The target is a DUF961 domain-containing protein: MELKFVIPNMEKTFGNLEFAGEDKVVQRRINGRLTVLSRSYNLYSDVQRADDIVVVLPAEAGEKHFGFEERVKLVNPRITAEGYKIGTRGFTNYLLHADDMVKE

The starting design is a 67-residue minibinder: DLPFFLIIRSENDGKTKTLYLNTDDKKGLKEFVKELSKNEETRFFIQDKNGYVRKVTYEEVIKAIEQ

Predicted structure:
């Protein structure tokens, strides 16, 4: 499945975002060296009820360190959808990407 | 931006996710909507300038994007 990005209306979709901790570091061994590909972080949204918002940042954004519930904003946010199946039923997993995350 | 919001509501495992889209990237938006229309748990809505929300089919979404 190819990644197709859409630019969401961030205010309507997420409102204000708060830092909620580190999630994952994605690494791959390339030519014998462990290379960071991306880092993801947990966020809270004041307009979405779910607590499982995760943003994926590229390695060049570096490590992000914020206080818990510190207000943040995303640089160039965009969303992809990834399909999967359980039995015969199709489901969609949304992935939130950005170039960077900065203090608001 | 488009003169309306496309609202996409998806339910996975008892959790609901809602996206608001008003990008004028019509090609990208149509491709995204087409992929989502394959999922039985996805619902589409259009919100007009006055805030009025109506449920729409995939075909109605494509028509609205193309106008």
């Amino acid at each position: 499945m190819e990644l197709k990005f859409v630019i969401p209306n961030m205010e309507k979709t997420f409102g204000n975002l708060e830092f909620a901790g580190e999630d994952k570091v994605v690494q791959r061994r390339i030519n014998g060296r462990l290379t960071v590909l991306s880092r993801s972080y947990n966020l809270y949204s004041d307009v979405q009820r779910a607590d499982d918002i995760v943003v994926v940042l590229p390695a060049e954004a570096g490590e992000k360190h914020f206080g818990f519930e510190e207000r943040v904003k995303l640089v160039n946010p965009r969303i992809t959808a990834e399909g999967y199946k359980i039995g015969t039923r199709g489901f969609t997993n949304y992935l939130l990407h950005a170039d960077d995350m900065v203090k608001e | 931006d488009l003169p309306f919001f496309l609202i996409i509501r998806s339910e996975n495992d008892g959790k609901t996710k809602t996206l608001y889209l008003n990008t004028d990237d019509k090609k990208g938006l149509k491709e995204f909507v087409k992929e989502l229309s394959k999922n039985e748990e996805t619902r589409f809505f259009i919100q007009d300038k006055n805030g009025y929300v109506r449920k729409v089919t995939y075909e109605e979404v494509i028509k609205a994007i193309e106008q």

At the site, the binder's second strand runs alongside target N9, K12 and T13, while its first helix covers a largely nonpolar patch around target V6, A81 and Y94. The loop after that helix reaches target R89 to T92. All structures and binding effects described here come from computation, not measurement.

## Design 1

Q: Binder L19, in the second strand, rests against target I79 and Y94, and binder N22, in the following loop, hydrogen bonds to target N9. What does L19T/N22L do?

A: It is predicted to diminish binding greatly, and the start remains the running best. The binder cannot be placed reliably. Threonine offers less nonpolar surface and a leucine side chain cannot hydrogen bond, so either mutation could be responsible.

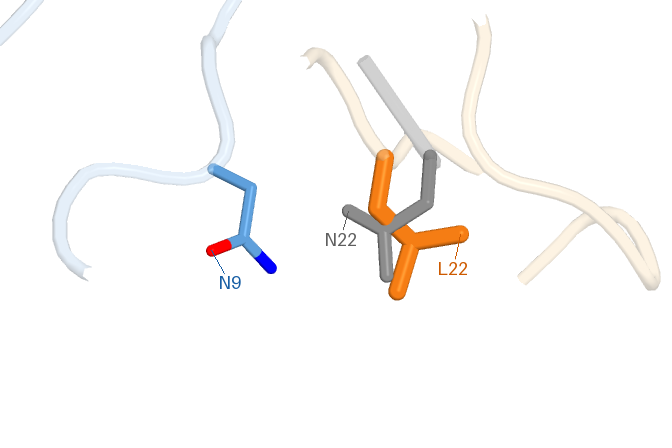
N22L near target N9, laid onto the earlier pose, with the old side chain gray, the new one orange and target residues blue. In every panel, a dashed line is a polar contact in that particular model; a bond that most other predictions lack is treated as absent in the text.

## Design 2

Q: Binder L19 meets target I79 and Y94. In the binder's helix, F32 covers target V6, T80, A81 and Y94, while E35 grazes target M1. How does L19F/F32N/E35L fare?

A: Predicted binding diminishes. Binder F19 adds target F14 and L35 brushes target L3, but N32 keeps only target V6. Hydrogen bonds to target Y94 and N9 also disappear. Taking a large ring off the nonpolar patch is a plausible cost, though F32N is not tested alone.

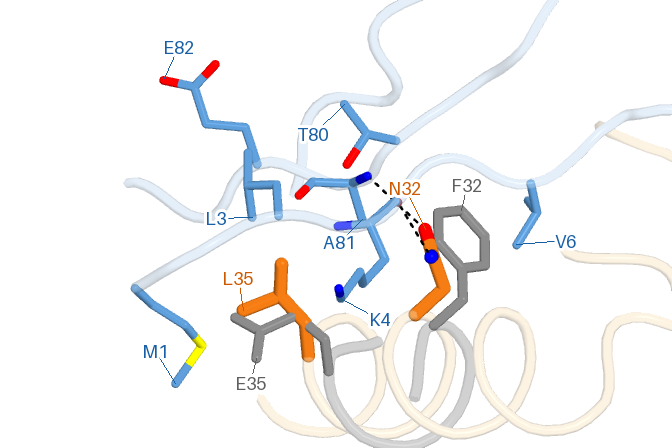
F32N/E35L with target M1, L3, V6, T80 and A81.

## Design 3

Q: Binder I8, in the first strand, only just reaches target Y94. What follows from I8H?

A: Predicted binding is about the same, and I8 stays. The histidine finds no lasting partner and the pose shifts: binder Y20 gains target Q48, while binder F5 loses target N9 and K12. The gains and losses may offset each other.

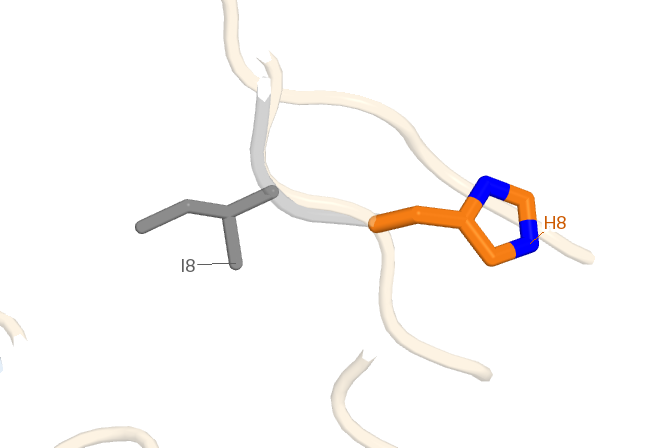
I8H, with the old binder laid onto the new pose.

## Design 4

Q: On the binder's helix, E31 forms a salt bridge with target K4. What is the effect of E31A?

A: The mutation is predicted to leave binding essentially unchanged and is not kept. Alanine still touches target K4. The charge pair probably contributes little, as is common where water competes for both partners.

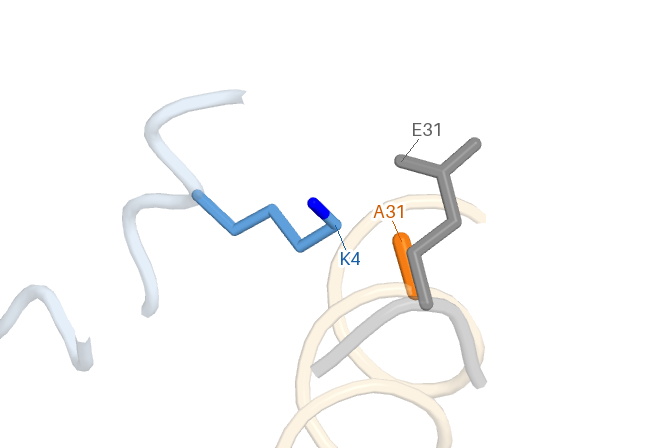
E31A beside target K4.

## Design 5

Q: Binder L19 lies against target I79 and Y94. What does L19F do by itself?

A: It is predicted to diminish binding. The ring meets the same two residues, but binder S10 loses target Y94 and binder K15 loses its salt bridge to target D52. Although binder L21 and E35 gain contacts, the larger side chain seems to disturb the fit of the strands.

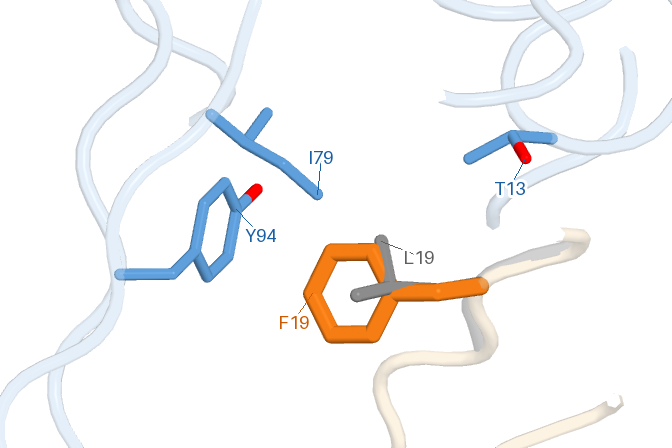
L19F with target T13, I79 and Y94.

## Design 6

Q: In the binder's first strand, F5 leans on target N9 and K12, and N12 touches target F91 and hydrogen bonds to the backbone of target T92. Binder E31 pairs with target K4. What about F5D/N12W/E31Y?

A: Predicted binding diminishes sharply, and no dependable pose emerges. Since the E31 salt bridge appears dispensable, suspicion falls on the charge at position 5 or the bulk at 12, though a tyrosine at 31 could also interfere.

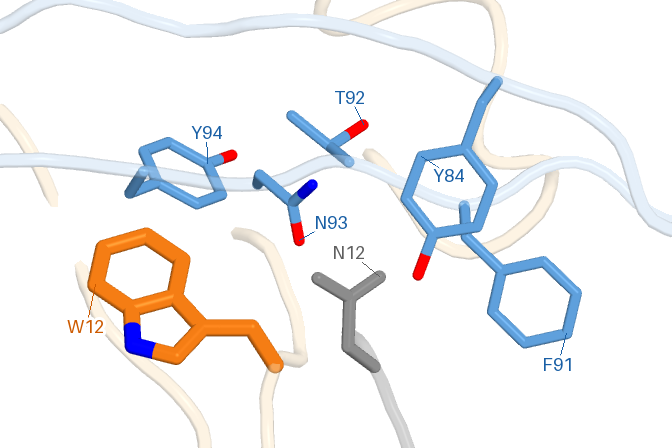
N12W with target Y84, F91, T92, N93 and Y94.

## Design 7

Q: Binder E40, in the loop after the helix, skims target R89 and G90. How does E40P fare?

A: It is predicted to boost binding and becomes the running best. Proline touches target K85. Nearby, binder E35 gains target E82 and a hydrogen bond to the backbone of target G83, and binder K38 also reaches that glycine. Binder S10 and L19 lose their packing against target Y94 and I79, respectively. Proline restricts the backbone, which may seat the end of the helix against the target strand.

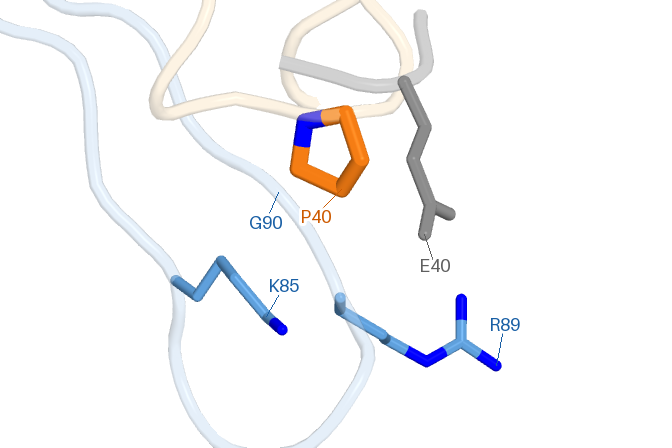
E40P with target K85, R89 and G90.

## Design 8

Q: Three binder residues make glancing contacts: I8 with target Y94, second-strand T16 with target Q48 and D51, and loop residue T23 with target I7. What does I8L/T16R/T23W add to the E40P design?

A: The trio is predicted to diminish binding and is dropped. Binder L8 and R16 remain marginal, W23 has no stable partner, and binder D13 gains a salt bridge to target R89. These contacts do not explain the decline.

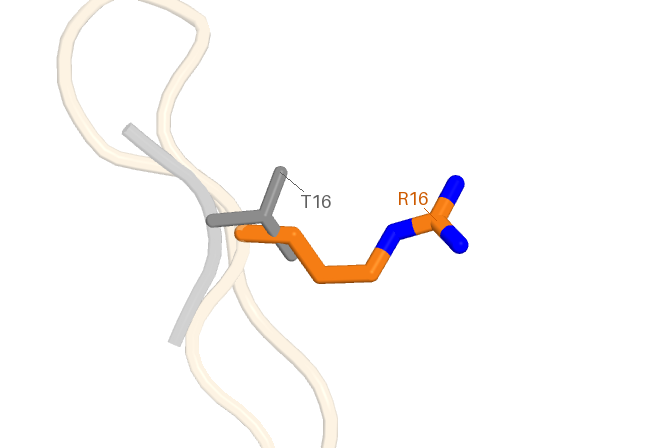
T16R on the binder.

## Design 9

Q: Binder K17, in the second strand, lies along target Y94, and binder L36, in the helix, contacts target A81, T92 and Y94. What happens with K17I/L36S?

A: Predicted binding gets a boost, and both mutations join E40P in the running best. Binder I17 keeps the contact with target Y94, while S36 hydrogen bonds to that tyrosine and, through its backbone, to target T92. Binder E35 gains target A81 and its own backbone bond to target T92, which binder N39 releases. A small serine may let the helix settle closer, and isoleucine may suit the aromatic ring, but their contributions are not separated.

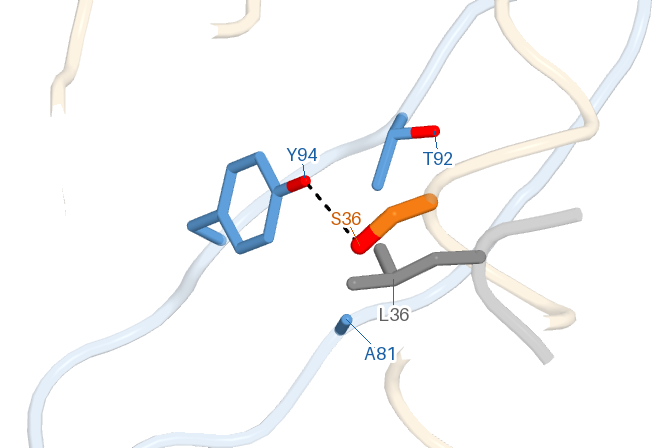
L36S with target A81, T92 and Y94.

## Design 10

Q: Binder F5 touches target N9 and K12, binder K38 at the helix end rests on target G83, and binder Q47 in the third strand grazes target K12. What comes of F5Y/K38F/Q47E?

A: This design is predicted to diminish binding greatly. Binder Y5 keeps the same partners and E47 forms a salt bridge with target K12, but F38 sits at target T92 and Y94. Binder E35 loses target A81, E82 and G83, suggesting that the helix end is displaced.

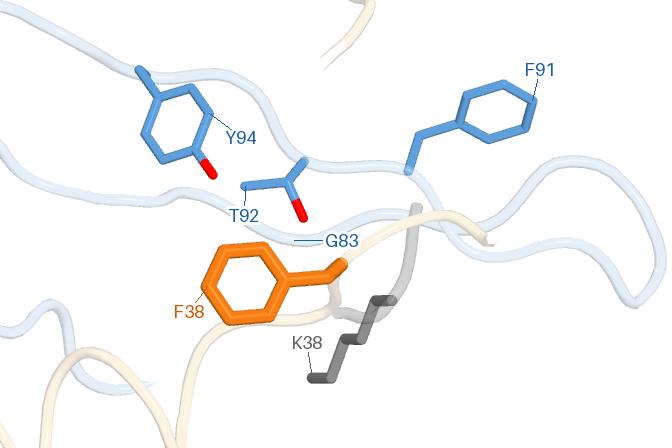
K38F with target G83, F91, T92 and Y94.

## Design 11

Q: With binder F5 again against target N9 and K12, and K38 against target G83, how does F5Y/K38F fare?

A: Predicted binding again diminishes steeply, so the loss does not require Q47E. Binder Y5 adds a hydrogen bond to target N9, yet F38 only brushes target T92 and Y94. Binder E35 again leaves target A81 to G83, a likely source of the damage.

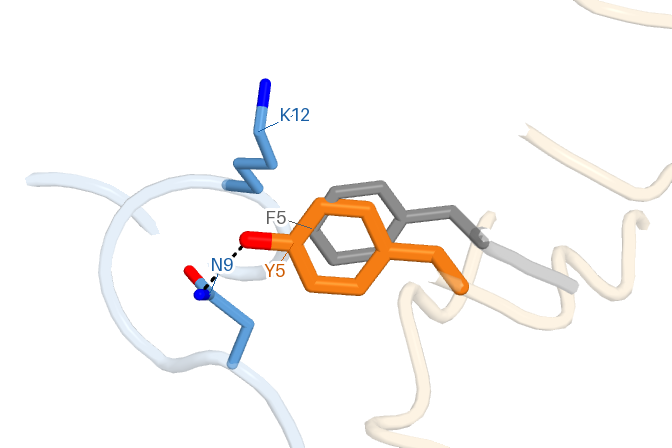
F5Y with target N9 and K12.

## Design 12

Q: Binder loop residue D13 skims target R89 and F91. Binder E35 engages target A81 to G83 and T92, and S36 hydrogen bonds to target T92 and Y94. What does D13M/E35W/S36H do?

A: It is predicted to diminish binding by a wide margin. Binder M13 finds target I86, and W35 and H36 keep their predecessors' neighbours, but the hydrogen bonds from both positions vanish. Bulky rings seem a poor substitute for that close polar fit, though no single mutation can be blamed.

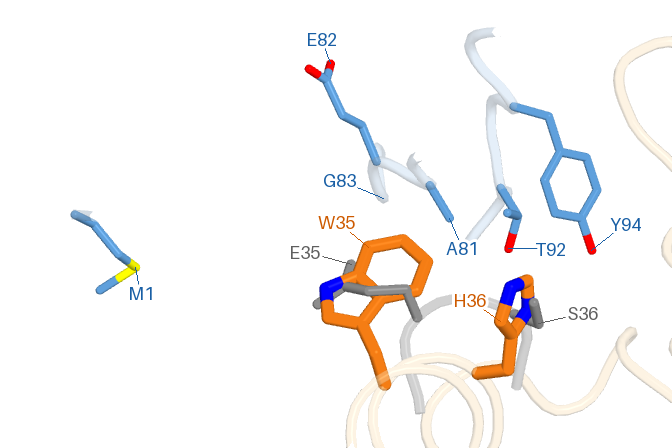
E35W/S36H with target A81, E82, G83, T92 and Y94.

## Design 13

Q: Binder T16 lightly touches target Q48 and D51, and K38 meets target G83. What is the result of T16V/K38F?

A: Predicted binding is greatly diminished. Binder V16 grazes target Q48, F38 hardly reaches target T92 and Y94, and E35 loses target A81 and E82. The recurring pattern points toward K38F.

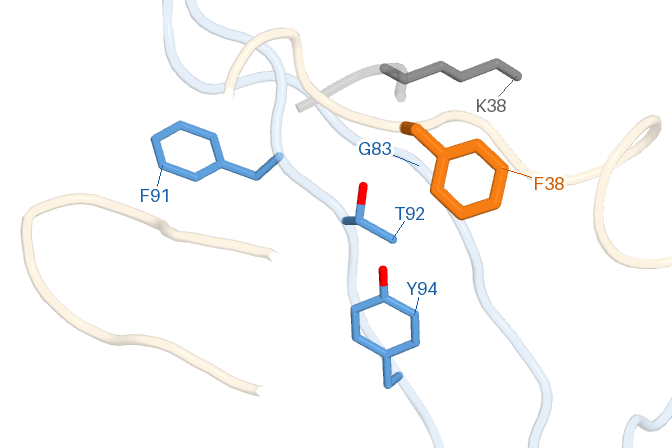
K38F near target G83, F91, T92 and Y94.

## Design 14

Q: Binder T16 sits at the fringe of target Q48 and D51, and Q47 at the fringe of target K12. How does T16V/Q47E compare with the running best?

A: Predicted binding holds about level, and neither mutation is kept. Binder V16 stays peripheral and E47 forms a salt bridge with target K12. That bridge may be worth little, or be offset by binder K27 approaching the like-charged target K4.

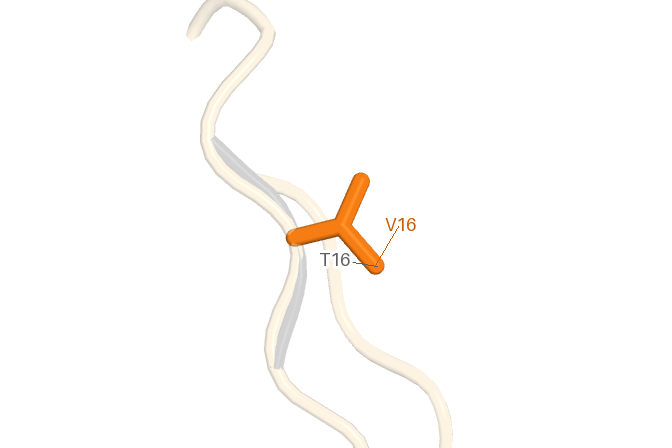
T16V on the binder.

## Design 15

Q: Binder K38 rests on target G83. What does K38F do alone?

A: On its own it is predicted to diminish binding greatly. The ring lies against target Y94 instead, binder E35 loses target A81 and E82, and binder N12 loses target F91. In this sequence, phenylalanine seems to pull the helix end out of position, which could account for the losses in designs 10, 11 and 13.

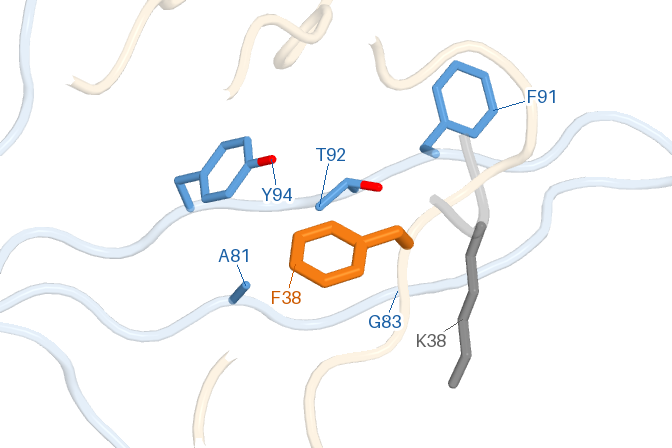
K38F with target A81, G83, F91, T92 and Y94.

## Design 16

Q: In the binder's helix, K30 and S37 have no lasting target contact, while K38 touches target G83. What happens with K30I/S37A/K38F?

A: The combination is predicted to boost binding and becomes the running best. Binder F38 now lies on target G83 and Y84, and E35 keeps its partners. Binder N12 moves from target F91 and T92 to Y94. Neither I30 nor A37 holds a target contact, yet one or both must change how the phenylalanine is accommodated. Alanine favors helices more than serine does, so it may steady the last turn and direct the ring toward target Y84.

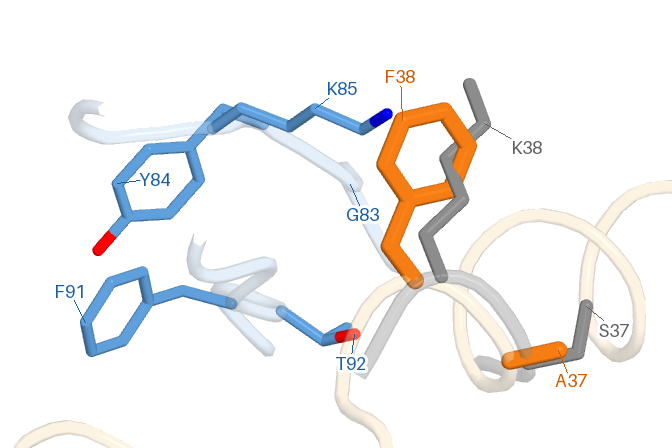
S37A/K38F with target G83, Y84, K85, F91 and T92.

## Design 17

Q: Binder F5 lies against target N9 and K12. What does F5M change?

A: Predicted binding stays much the same, and F5 is retained. Methionine reaches both residues, suggesting that a flexible nonpolar chain can stand in for the ring.

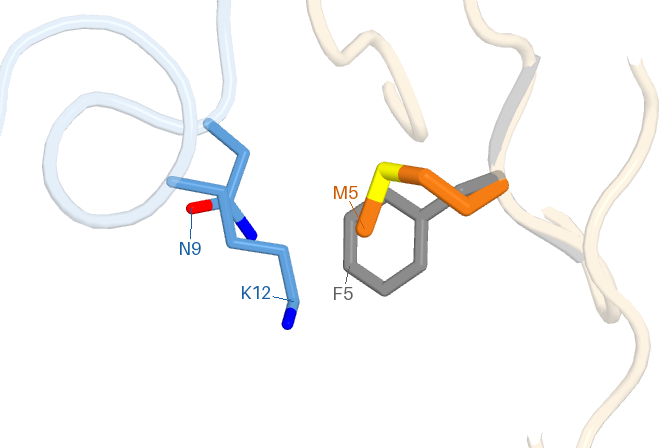
F5M with target N9 and K12.

## The overall best

Design 16 is the overall best. It carries K17I/K30I/L36S/S37A/K38F/E40P, which together are predicted to boost binding greatly over the start, with a confidently modelled interface.

Its sequence is: DLPFFLIIRSENDGKTITLYLNTDDKKGLIEFVKESAFNPETRFFIQDKNGYVRKVTYEEVIKAIEQ

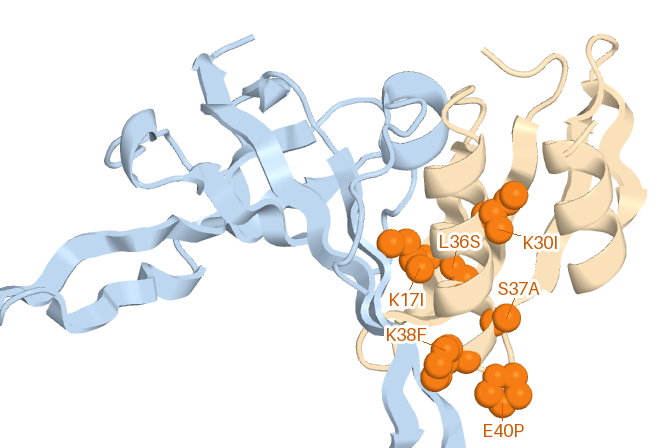
The whole final complex, with the target pale blue, the binder pale orange and side chains that differ from the start as orange spheres.

## What this target wants

The predictions favor a binder that surrounds target Y94 with nonpolar side chains at I17, L19 and F32, and offers it a hydrogen bond from a small S36. Binder F32 also spans the patch from target V6 to A81, while Y20 ties the second strand to target N9 and T13 through backbone hydrogen bonds. Leucine suits binder position 19 better than phenylalanine, and position 5 accepts phenylalanine or methionine.

They also favor a helix end held against target A81 to Y84, with binder E35 bonded to the backbone of target G83 and proline at binder position 40. Phenylalanine at 38 is favored only in the company of K30I/S37A, so a mutation is best judged together with its surroundings.

Predicted binding suffers in designs that put polar residues at binder position 19 or 32, or bulky rings at 35 and 36, although these mutations are tested only in combinations. Removing the salt bridge to target K4 or adding one to target K12 makes little predicted difference, so the nonpolar patch and the fit of the helix end deserve attention first.